The starting design was an antibody Fv directed at an AraC family ligand binding domain-containing protein from Bacillota, possibly a single domain of it. All structures here were computer models, and every effect on binding was predicted from them, not measured.

Target: MQNYIFSNDFYKNIDLMVYTSGHEKCEPSHSYGPVVRTSYMFHYIHSGKGIYKCRDKTWHLKAGDMFLMIPQERIYYEADQDDPWEYSWIGLKGLKAEETIGRSTIFEDLVVHLPETSRIPRSFLACRLEE

Starting design: VH: QVQLQESGPGLVKPSETLSLTCTVSGGSITGGSLQWTWIRQSPGKGLEWIGHIKFTGNTYYNPSLKSRLTISIDTSKTQFSLKLSSVTAADTAIYYCVRIDLITDTAIWGQGTMVTVSS VL: DIQMTQSPSSLSASVGDRVTITCQASQDISNLFNWYQQKPGKAPKLLIYDATKLQTGVPSRFSGSGSGTDFTFTISSLQPEDIATYFCQHFIQDSQAFGGGTKVEIK

Folding the sequences together gives this model.
């Protein structure tokens, strides 16, 4: 299992910044929540399966799926017991994050599928390979 | 239907260990979203969270009780248990076991068992 | 540690009255907050989760509001079967806290 976390000093970047990013190959049934976060967090699933719950909805997610965690909303997620997911995340803050994400379709949908044959966000690949 | 049933001695002497078992029937004990919880209620007082355990063995304890408290789970017997050492009269209460499901936002309570700490 | 201050500790009201119970958290807990009902001799029953959402099977006369630190529970028209003690609860992944409870009686 290869895990790492990066953070930067967001005090000096008020518009839009990646304030954290990382990667985790989760243990079986690894869970997070219930919690409420203060920032936008995107998780991209590289392999495996898990469950994401937000807004009284439950998604069963798999490789190629990406989910959004929104500030001030309760979330819970859990890796599958038999085929636990491996994911990367990017945390965003700043005035542009609120403006851009809050008016996007993913703000309403929370989940999008980005199959491997399409353009996979380079920032997620950079997080996975960084250092 | 999932049902929870507390069992153990109703009378415990001061300084001894209170030991309770919750037997779970009618459902799985191994879901990752499930918090297997102990809560107590003193007569005429409010509810107090004691702690909970996940089926993986991870435990979370009320800091006020942590030094005297052990919660454990036996997935093969579909049971989880509570041990509270060095009891005093302040530990006299109705003890409940509770299954909290973070995905369905539900809670299933046992009937509760009265434990009296007395000479 | 988050502490929940619930008021009043008891109240009496007539059938049909509007009943209001409040709970204050010692710090911002967003909507990670529930309301429970406990009838005499019974285990507590979850009525409202996430501060405002009614659990399945709960009558619509019950409601909850608030977020952050100040929370309110309302019975719009008190019924005889609503005689109970009501508790607020905060929860997160690794801890829980309950308010002191409010005993509701009929005049």
């Amino acid at each position: 299992m290869q895990n790492y976390i990066f953070s930067n000093d967001f005090y000096k970047n008020i518009d839009l910044m990646v304030y954290t990013s990382g990667h985790e190959k989760c243990e079986p049934s690894h869970s997070y929540g219930p919690v409420v976060r203060t920032s936008y967090m995107f998780h991209y699933i590289h392999s495996g399966k898990g469950i994401y719950k937000c807004r009284d909805k439950t998604w069963h997610l798999k490789a190629g799926d990406m989910f959004l965690m929104i500030p001030q909303e309760r979330i819970y997620y859990e890796a599958d017991q038999d085929d636990p997911w491996e994911y990367s995340w990017i945390g965003l803050k700043g005035l542009k994050a609120e403006e851009t994400i809050g008016r996007s379709t993913i703000f309403e949908d929370l989940v999008v599928h980005l199959p491997e044959t399409s353009r996979i966000p380079r920032s997620f690949l950079a997080c996975r390979l960084e250092e | 239907q999932v049902q929870l049933q507390e069992s153990g001695p109703g009378l415990v002497k001061p300084s001894e260990t209170l030991s309770l078992t919750c037997t779970v029937s009618g459902g799985s004990i191994t879901g990752g979203s499930l918090q297997w919880t102990w809560i107590r209620q003193s007569p005429g007082k409010g509810l107090e969270w004691i702690g909970h355990i996940k089926f993986t063995g991870n435990t979370y304890y009320n800091p006020s009780l942590k030094s005297r408290l052990t919660i454990s789970i036996d997935t093969s017997k579909t049971q989880f248990s509570l041990k509270l050492s060095s009891v005093t009269a302040a530990d006299t209460a109705i003890y409940y076991c509770v299954r909290i499901d973070l995905i369905t936002d539900t809670a299933i309570w046992g009937q509760g068992t009265m434990v009296t700490v007395s000479s | 540690d988050i502490q929940m201050t619930q008021s009043p500790s008891s109240l009496s009201a007539s059938v049909g009255d509007r009943v209001t119970i409040t709970c204050q958290a010692s710090q911002d807990i967003s909507n990670l907050f529930n309301w429970y009902q406990q009838k005499p001799g019974k285990a507590p029953k979850l009525l409202i989760y996430d501060a405002t959402k009614l659990q399945t099977g709960v009558p619509s006369r019950f409601s909850g509001s608030g977020s952050g630190t100040d929370f309110t529970f309302t019975i719009s028209s008190l019924q005889p079967e609503d005689i109970a003690t009501y508790f607020c609860q905060h929860f997160i992944q690794d801890s829980q806290a309950f308010g002191g409870g409010t005993k509701v009686e009929i005049k």

Residues are numbered sequentially along each chain, not by an antibody scheme. Heavy CDR1 and CDR3 met at target Y76, while heavy CDR2 reached target S29 and S31. The light chain lay along the target's G33–V36 loop, and both chains formed salt bridges in the charged patch of target K53, D56 and R74.

## Round 1: heavy K54I, light F33L

Heavy K54, in CDR2, hydrogen-bonded to target S31, while light F33, in CDR1, had no steady target contact. Computed binding fell sharply, and the variant could not be placed with confidence. Isoleucine cannot supply lysine's side-chain hydrogen bond, and the phenylalanine may have supported its loop from within, so either substitution could have been responsible.

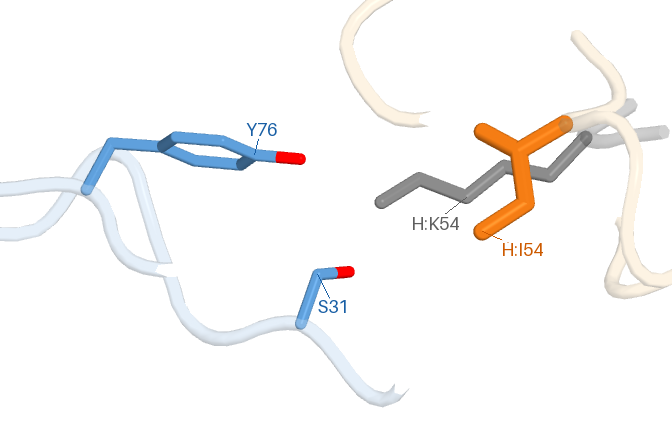
Heavy K54I, overlaid on the earlier design near target S31 and Y76, with the old side chain gray, the new one orange and target residues blue. These views use one predicted model apiece and draw its polar contacts as dashes; the description keeps to bonds found in a majority of the models.

## Round 2: heavy F55S/D105W

Heavy F55, in CDR2, rested against target S29 and Q81. Heavy D105, in CDR3, formed salt bridges with target K53 and R74. The pair brought a steep drop in computed binding and left no reliable pose. Losing an aromatic surface and putting a bulky, neutral ring between two positive charges could both have hurt.

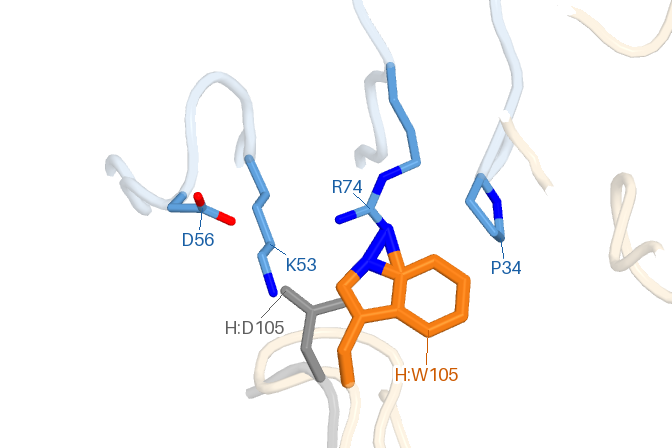
Heavy D105W beside target P34, K53, D56 and R74.

## Round 3: heavy N58E/L102V

Heavy N58, in CDR2, made no lasting target contact. Heavy L102, in CDR3, packed against target P34 and Y76, its backbone bonding to target K53. Computed binding rose greatly, and this variant became the current lead.

Heavy V102 kept those contacts and added a backbone hydrogen bond to target R74, while heavy E58 stayed clear of the target. The compact valine may have seated the loop better, or the added negative charge may have helped at a distance; the round did not separate them.

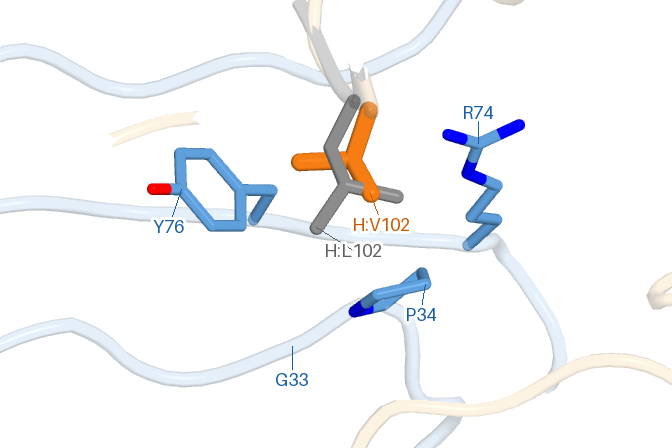
Heavy L102V among target G33, P34, R74 and Y76.

## Round 4: light Q93E

Light Q93, in CDR3, lay against target G33 and hydrogen-bonded to the backbones of target G33 and P34. Computed binding held level, so the substitution was not kept. Glutamate preserved these contacts and also touched target Y32, suggesting that a charge was tolerated here but offered little.

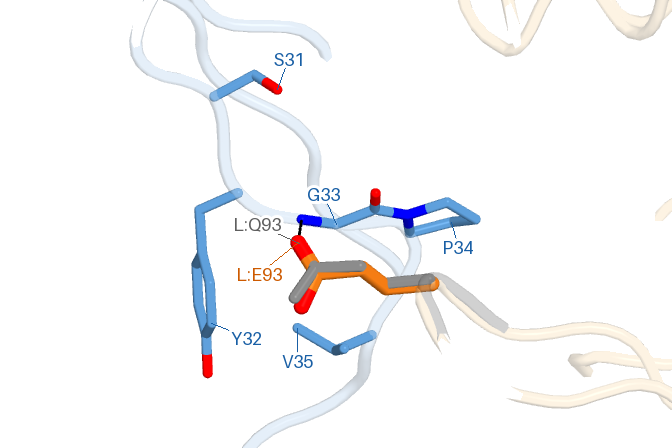
Light Q93E along target S31 through V35.

## Round 5: heavy F55P/I103A

In the current lead, heavy F55 touched target S29. Heavy I103, in CDR3, packed against target I51, K53 and Y76 and made a backbone bond to that lysine. Computed binding went far down, with no dependable pose. Both substitutions removed hydrophobic surface, and proline may also have distorted CDR2.

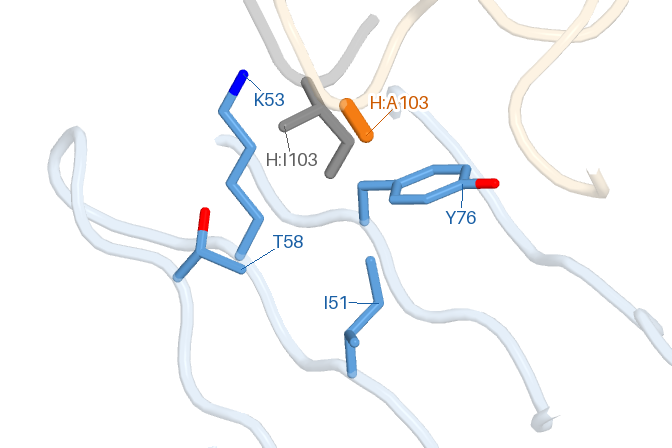
Heavy I103A near target I51, K53, T58 and Y76.

## Round 6: heavy D105E

Heavy D105 bridged target K53 and R74, close to the like charge of target D56. Lengthening it by one carbon lowered computed binding substantially.

Glutamate kept both salt bridges, but heavy V102 lost its bond to target R74 and light L32 lost contact with target V35. The longer side chain probably reached its partners at the cost of disturbing its neighbors. Matching the charge was not enough.

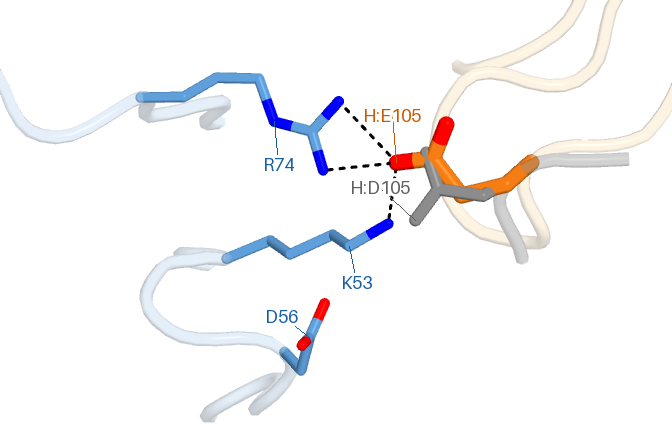
Heavy D105E with target K53, D56 and R74.

## Round 7: heavy G32A

Heavy G32, in CDR1, offered only a backbone hydrogen bond to target Y76. With alanine, computed binding went up, and the substitution joined the current lead.

The bond survived, and the new methyl group touched target S29 and E78. Heavy S33 gained a backbone bond to target Y76, and heavy K54 gained a bond to the backbone of target S31. Alanine likely filled a small gap and steadied the loop.

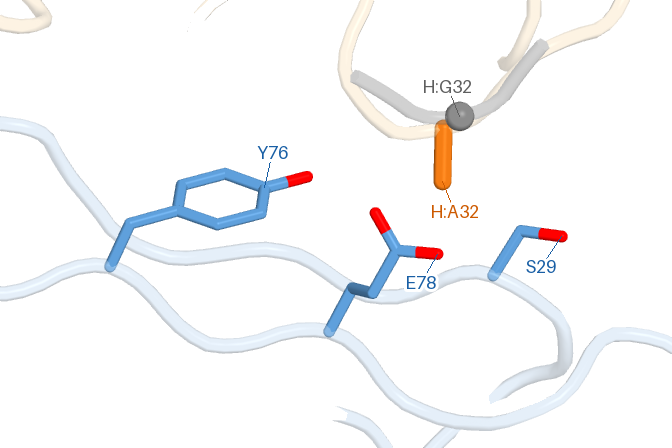
Heavy G32A next to target S29, Y76 and E78.

## Round 8: heavy A32G/V102L

These substitutions restored two starting residues. Heavy A32 had been touching target S29 and E78, and heavy V102 target P34 and Y76. Computed binding declined, so the current lead stood.

Glycine gave up the methyl contacts, which could account for the loss. Leucine made the same contacts as valine, including the backbone bond to target R74, so that bond did not require valine.

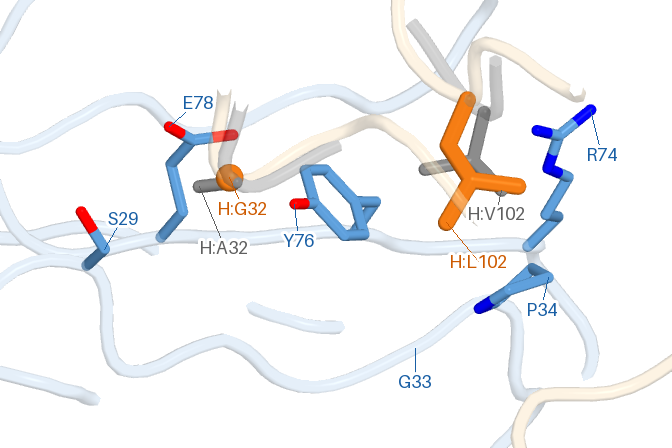
Heavy V102L and A32G with target S29, G33, P34, R74, Y76 and E78.

## Round 9: heavy A32S, light L32V

Heavy A32 sat against target S29 and E78 and bonded to target Y76. Light L32, in CDR1, packed against target V35, V36 and R74. The result was a large fall in computed binding.

Serine hydrogen-bonded to target S29, but heavy CDR1 lost its backbone bonds to target Y76 and E78. The shorter light V32 touched target P34 and R74, leaving the two target valines to light I92. The new contacts apparently did not repay the losses, though neither substitution was tested alone.

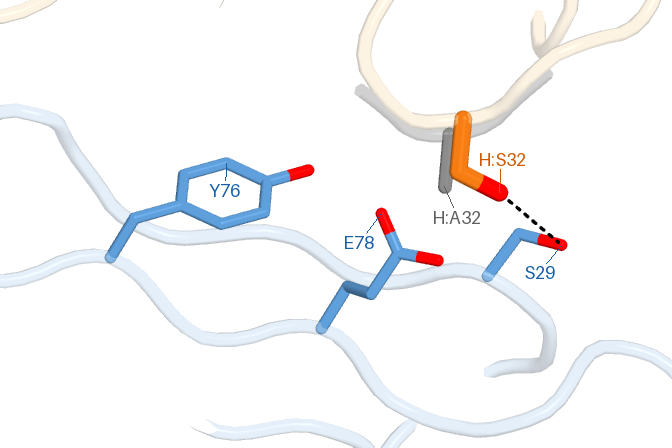
Heavy A32S near target S29, Y76 and E78.

## Round 10: heavy I103T, light F91R

Heavy I103 leaned on target Y76 and bonded through its backbone to target K53, while light F91, in CDR3, covered target P34. Computed binding dropped heavily.

The antibody shifted, bringing heavy T103 to target Y32, R37 and T38 and breaking heavy CDR1's contacts with target Y76. Light R91 found no steady partner. Replacing two hydrophobic anchors with polar side chains probably undermined the original pose.

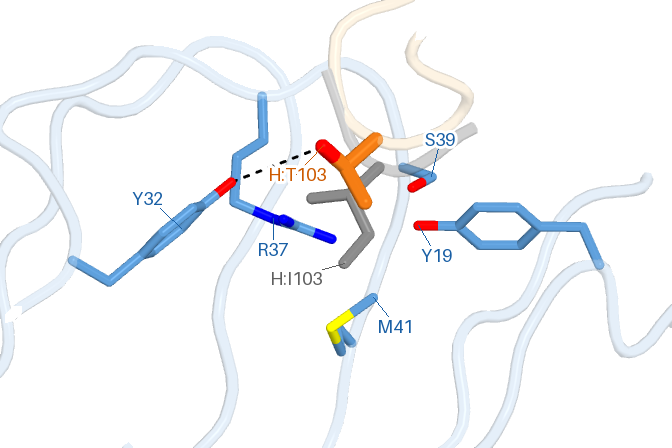
Heavy I103T in an overlay of the two designs, with target Y19, Y32, R37, S39 and M41.

## Round 11: light Q93Y

Light Q93 now touched target Y32 and G33 and still bonded to the backbones of target G33 and P34. Tyrosine left computed binding essentially unchanged and was not adopted.

The ring added contact with target V35, but the hydrogen bond to target G33 disappeared, perhaps an even trade. The backbone bond to target P34 persisted, as it had with glutamate.

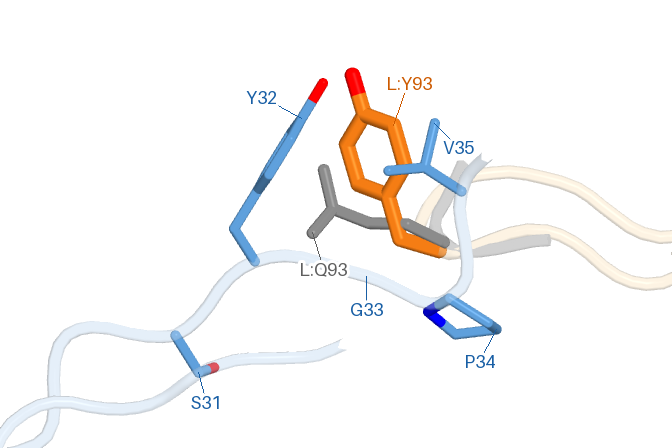
Light Q93Y beside target S31 through V35.

## Round 12: heavy Q35F, light S30A

Heavy Q35, in CDR1, only grazed target G33 and P34. Light S30, also in CDR1, hydrogen-bonded to the backbone of target Q72. Together the substitutions raised computed binding, and both were carried forward.

Heavy F35 packed against target P34, and light A30 against target V36 and Q72. Aromatic rings pair well with proline, and a methyl group suits valine, so better nonpolar packing at one or both sites likely outweighed the lost serine bond.

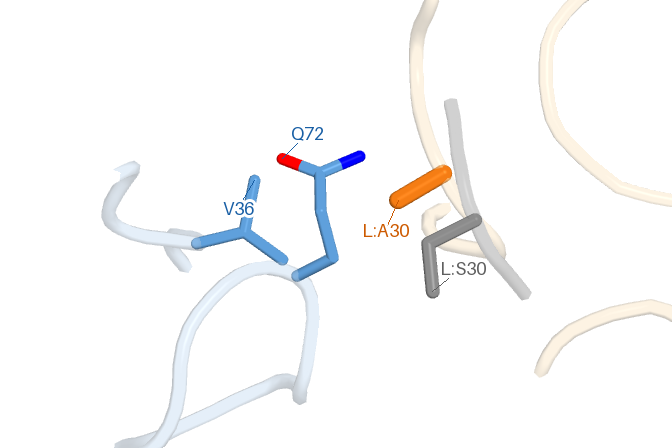
Light S30A with target V36 and Q72.

## Round 13: heavy D105E, light A30Q

Heavy D105 still paired with target K53 and R74, and light A30 touched target V36 and Q72. Computed binding went down, and neither substitution was retained.

Glutamine kept alanine's contacts and added a hydrogen bond to target Q72. However, the heavy V102 bond to target R74 and the light L32 contact with target V35 vanished, just as in round 6. That repetition pointed to glutamate as the likelier cause.

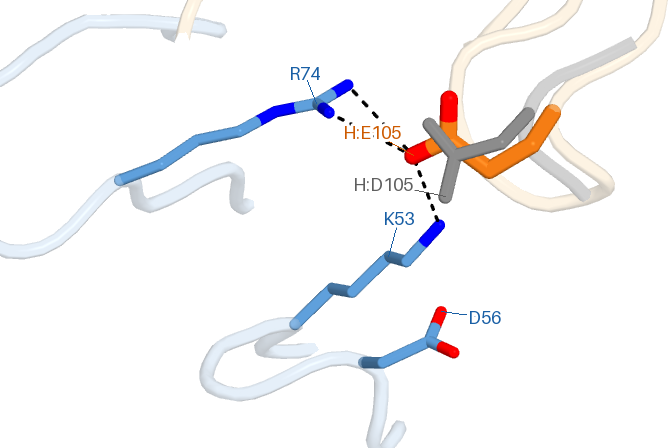
Heavy D105E among target K53, D56 and R74.

## Round 14: light L32W

Light L32 spanned target V35, V36 and R74. Tryptophan reduced computed binding and was set aside.

It still touched target V36 and R74 but no longer V35. Target R74 also lost its bond to heavy V102, its salt bridge with heavy D105 and its packing with light D50. The large ring probably crowded the arginine away from these partners.

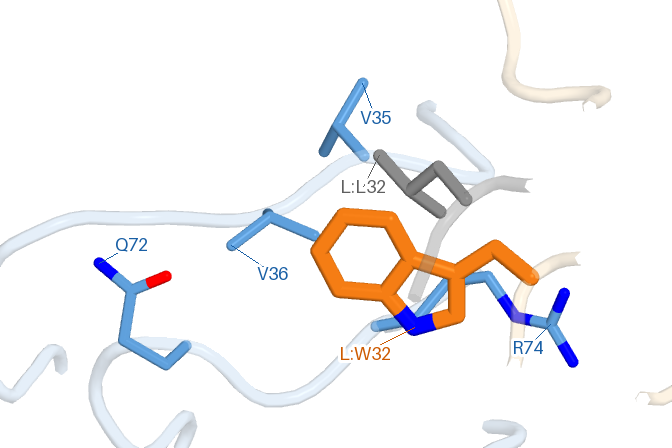
Light L32W near target V35, V36, Q72 and R74.

## The resulting design

The best design came from round 12 and carried heavy G32A/Q35F/N58E/L102V and light S30A. Its interface was modelled with confidence, and its computed binding was far above that of the start.

Final design: VH: QVQLQESGPGLVKPSETLSLTCTVSGGSITGASLFWTWIRQSPGKGLEWIGHIKFTGETYYNPSLKSRLTISIDTSKTQFSLKLSSVTAADTAIYYCVRIDVITDTAIWGQGTMVTVSS VL: DIQMTQSPSSLSASVGDRVTITCQASQDIANLFNWYQQKPGKAPKLLIYDATKLQTGVPSRFSGSGSGTDFTFTISSLQPEDIATYFCQHFIQDSQAFGGGTKVEIK

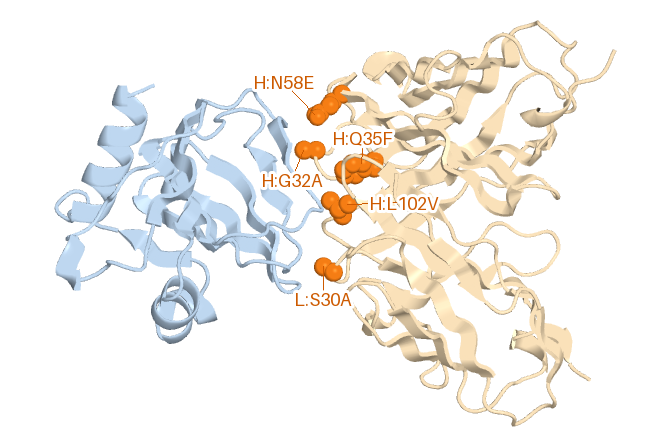
The final complex, with the target pale blue, the binder pale orange and side chains that differ from the start as orange spheres.

The predictions favored nonpolar cover for target P34 and Y76, supplied by heavy F35, V102 and I103 and light F91. Alanine suited heavy 32, whose backbone joined that of heavy S33 in bonding to target Y76. Alanine at light 30 also fitted, though it arrived with heavy F35. Heavy K54 and F55 served the target S29–S31 edge and were replaced only in paired substitutions, all of which lowered computed binding.

At the charged patch, the predictions favored a short aspartate at heavy 105 for target K53 and R74, alongside the untested pairs of light D50 with target R74 and light K53 with target D56. Leucine was the preferred size at light 32, while light 93 accepted varied side chains with its backbone bond intact. The changes to avoid were lengthening heavy D105, crowding target R74, and stripping hydrophobic bulk from heavy 103 and light 91.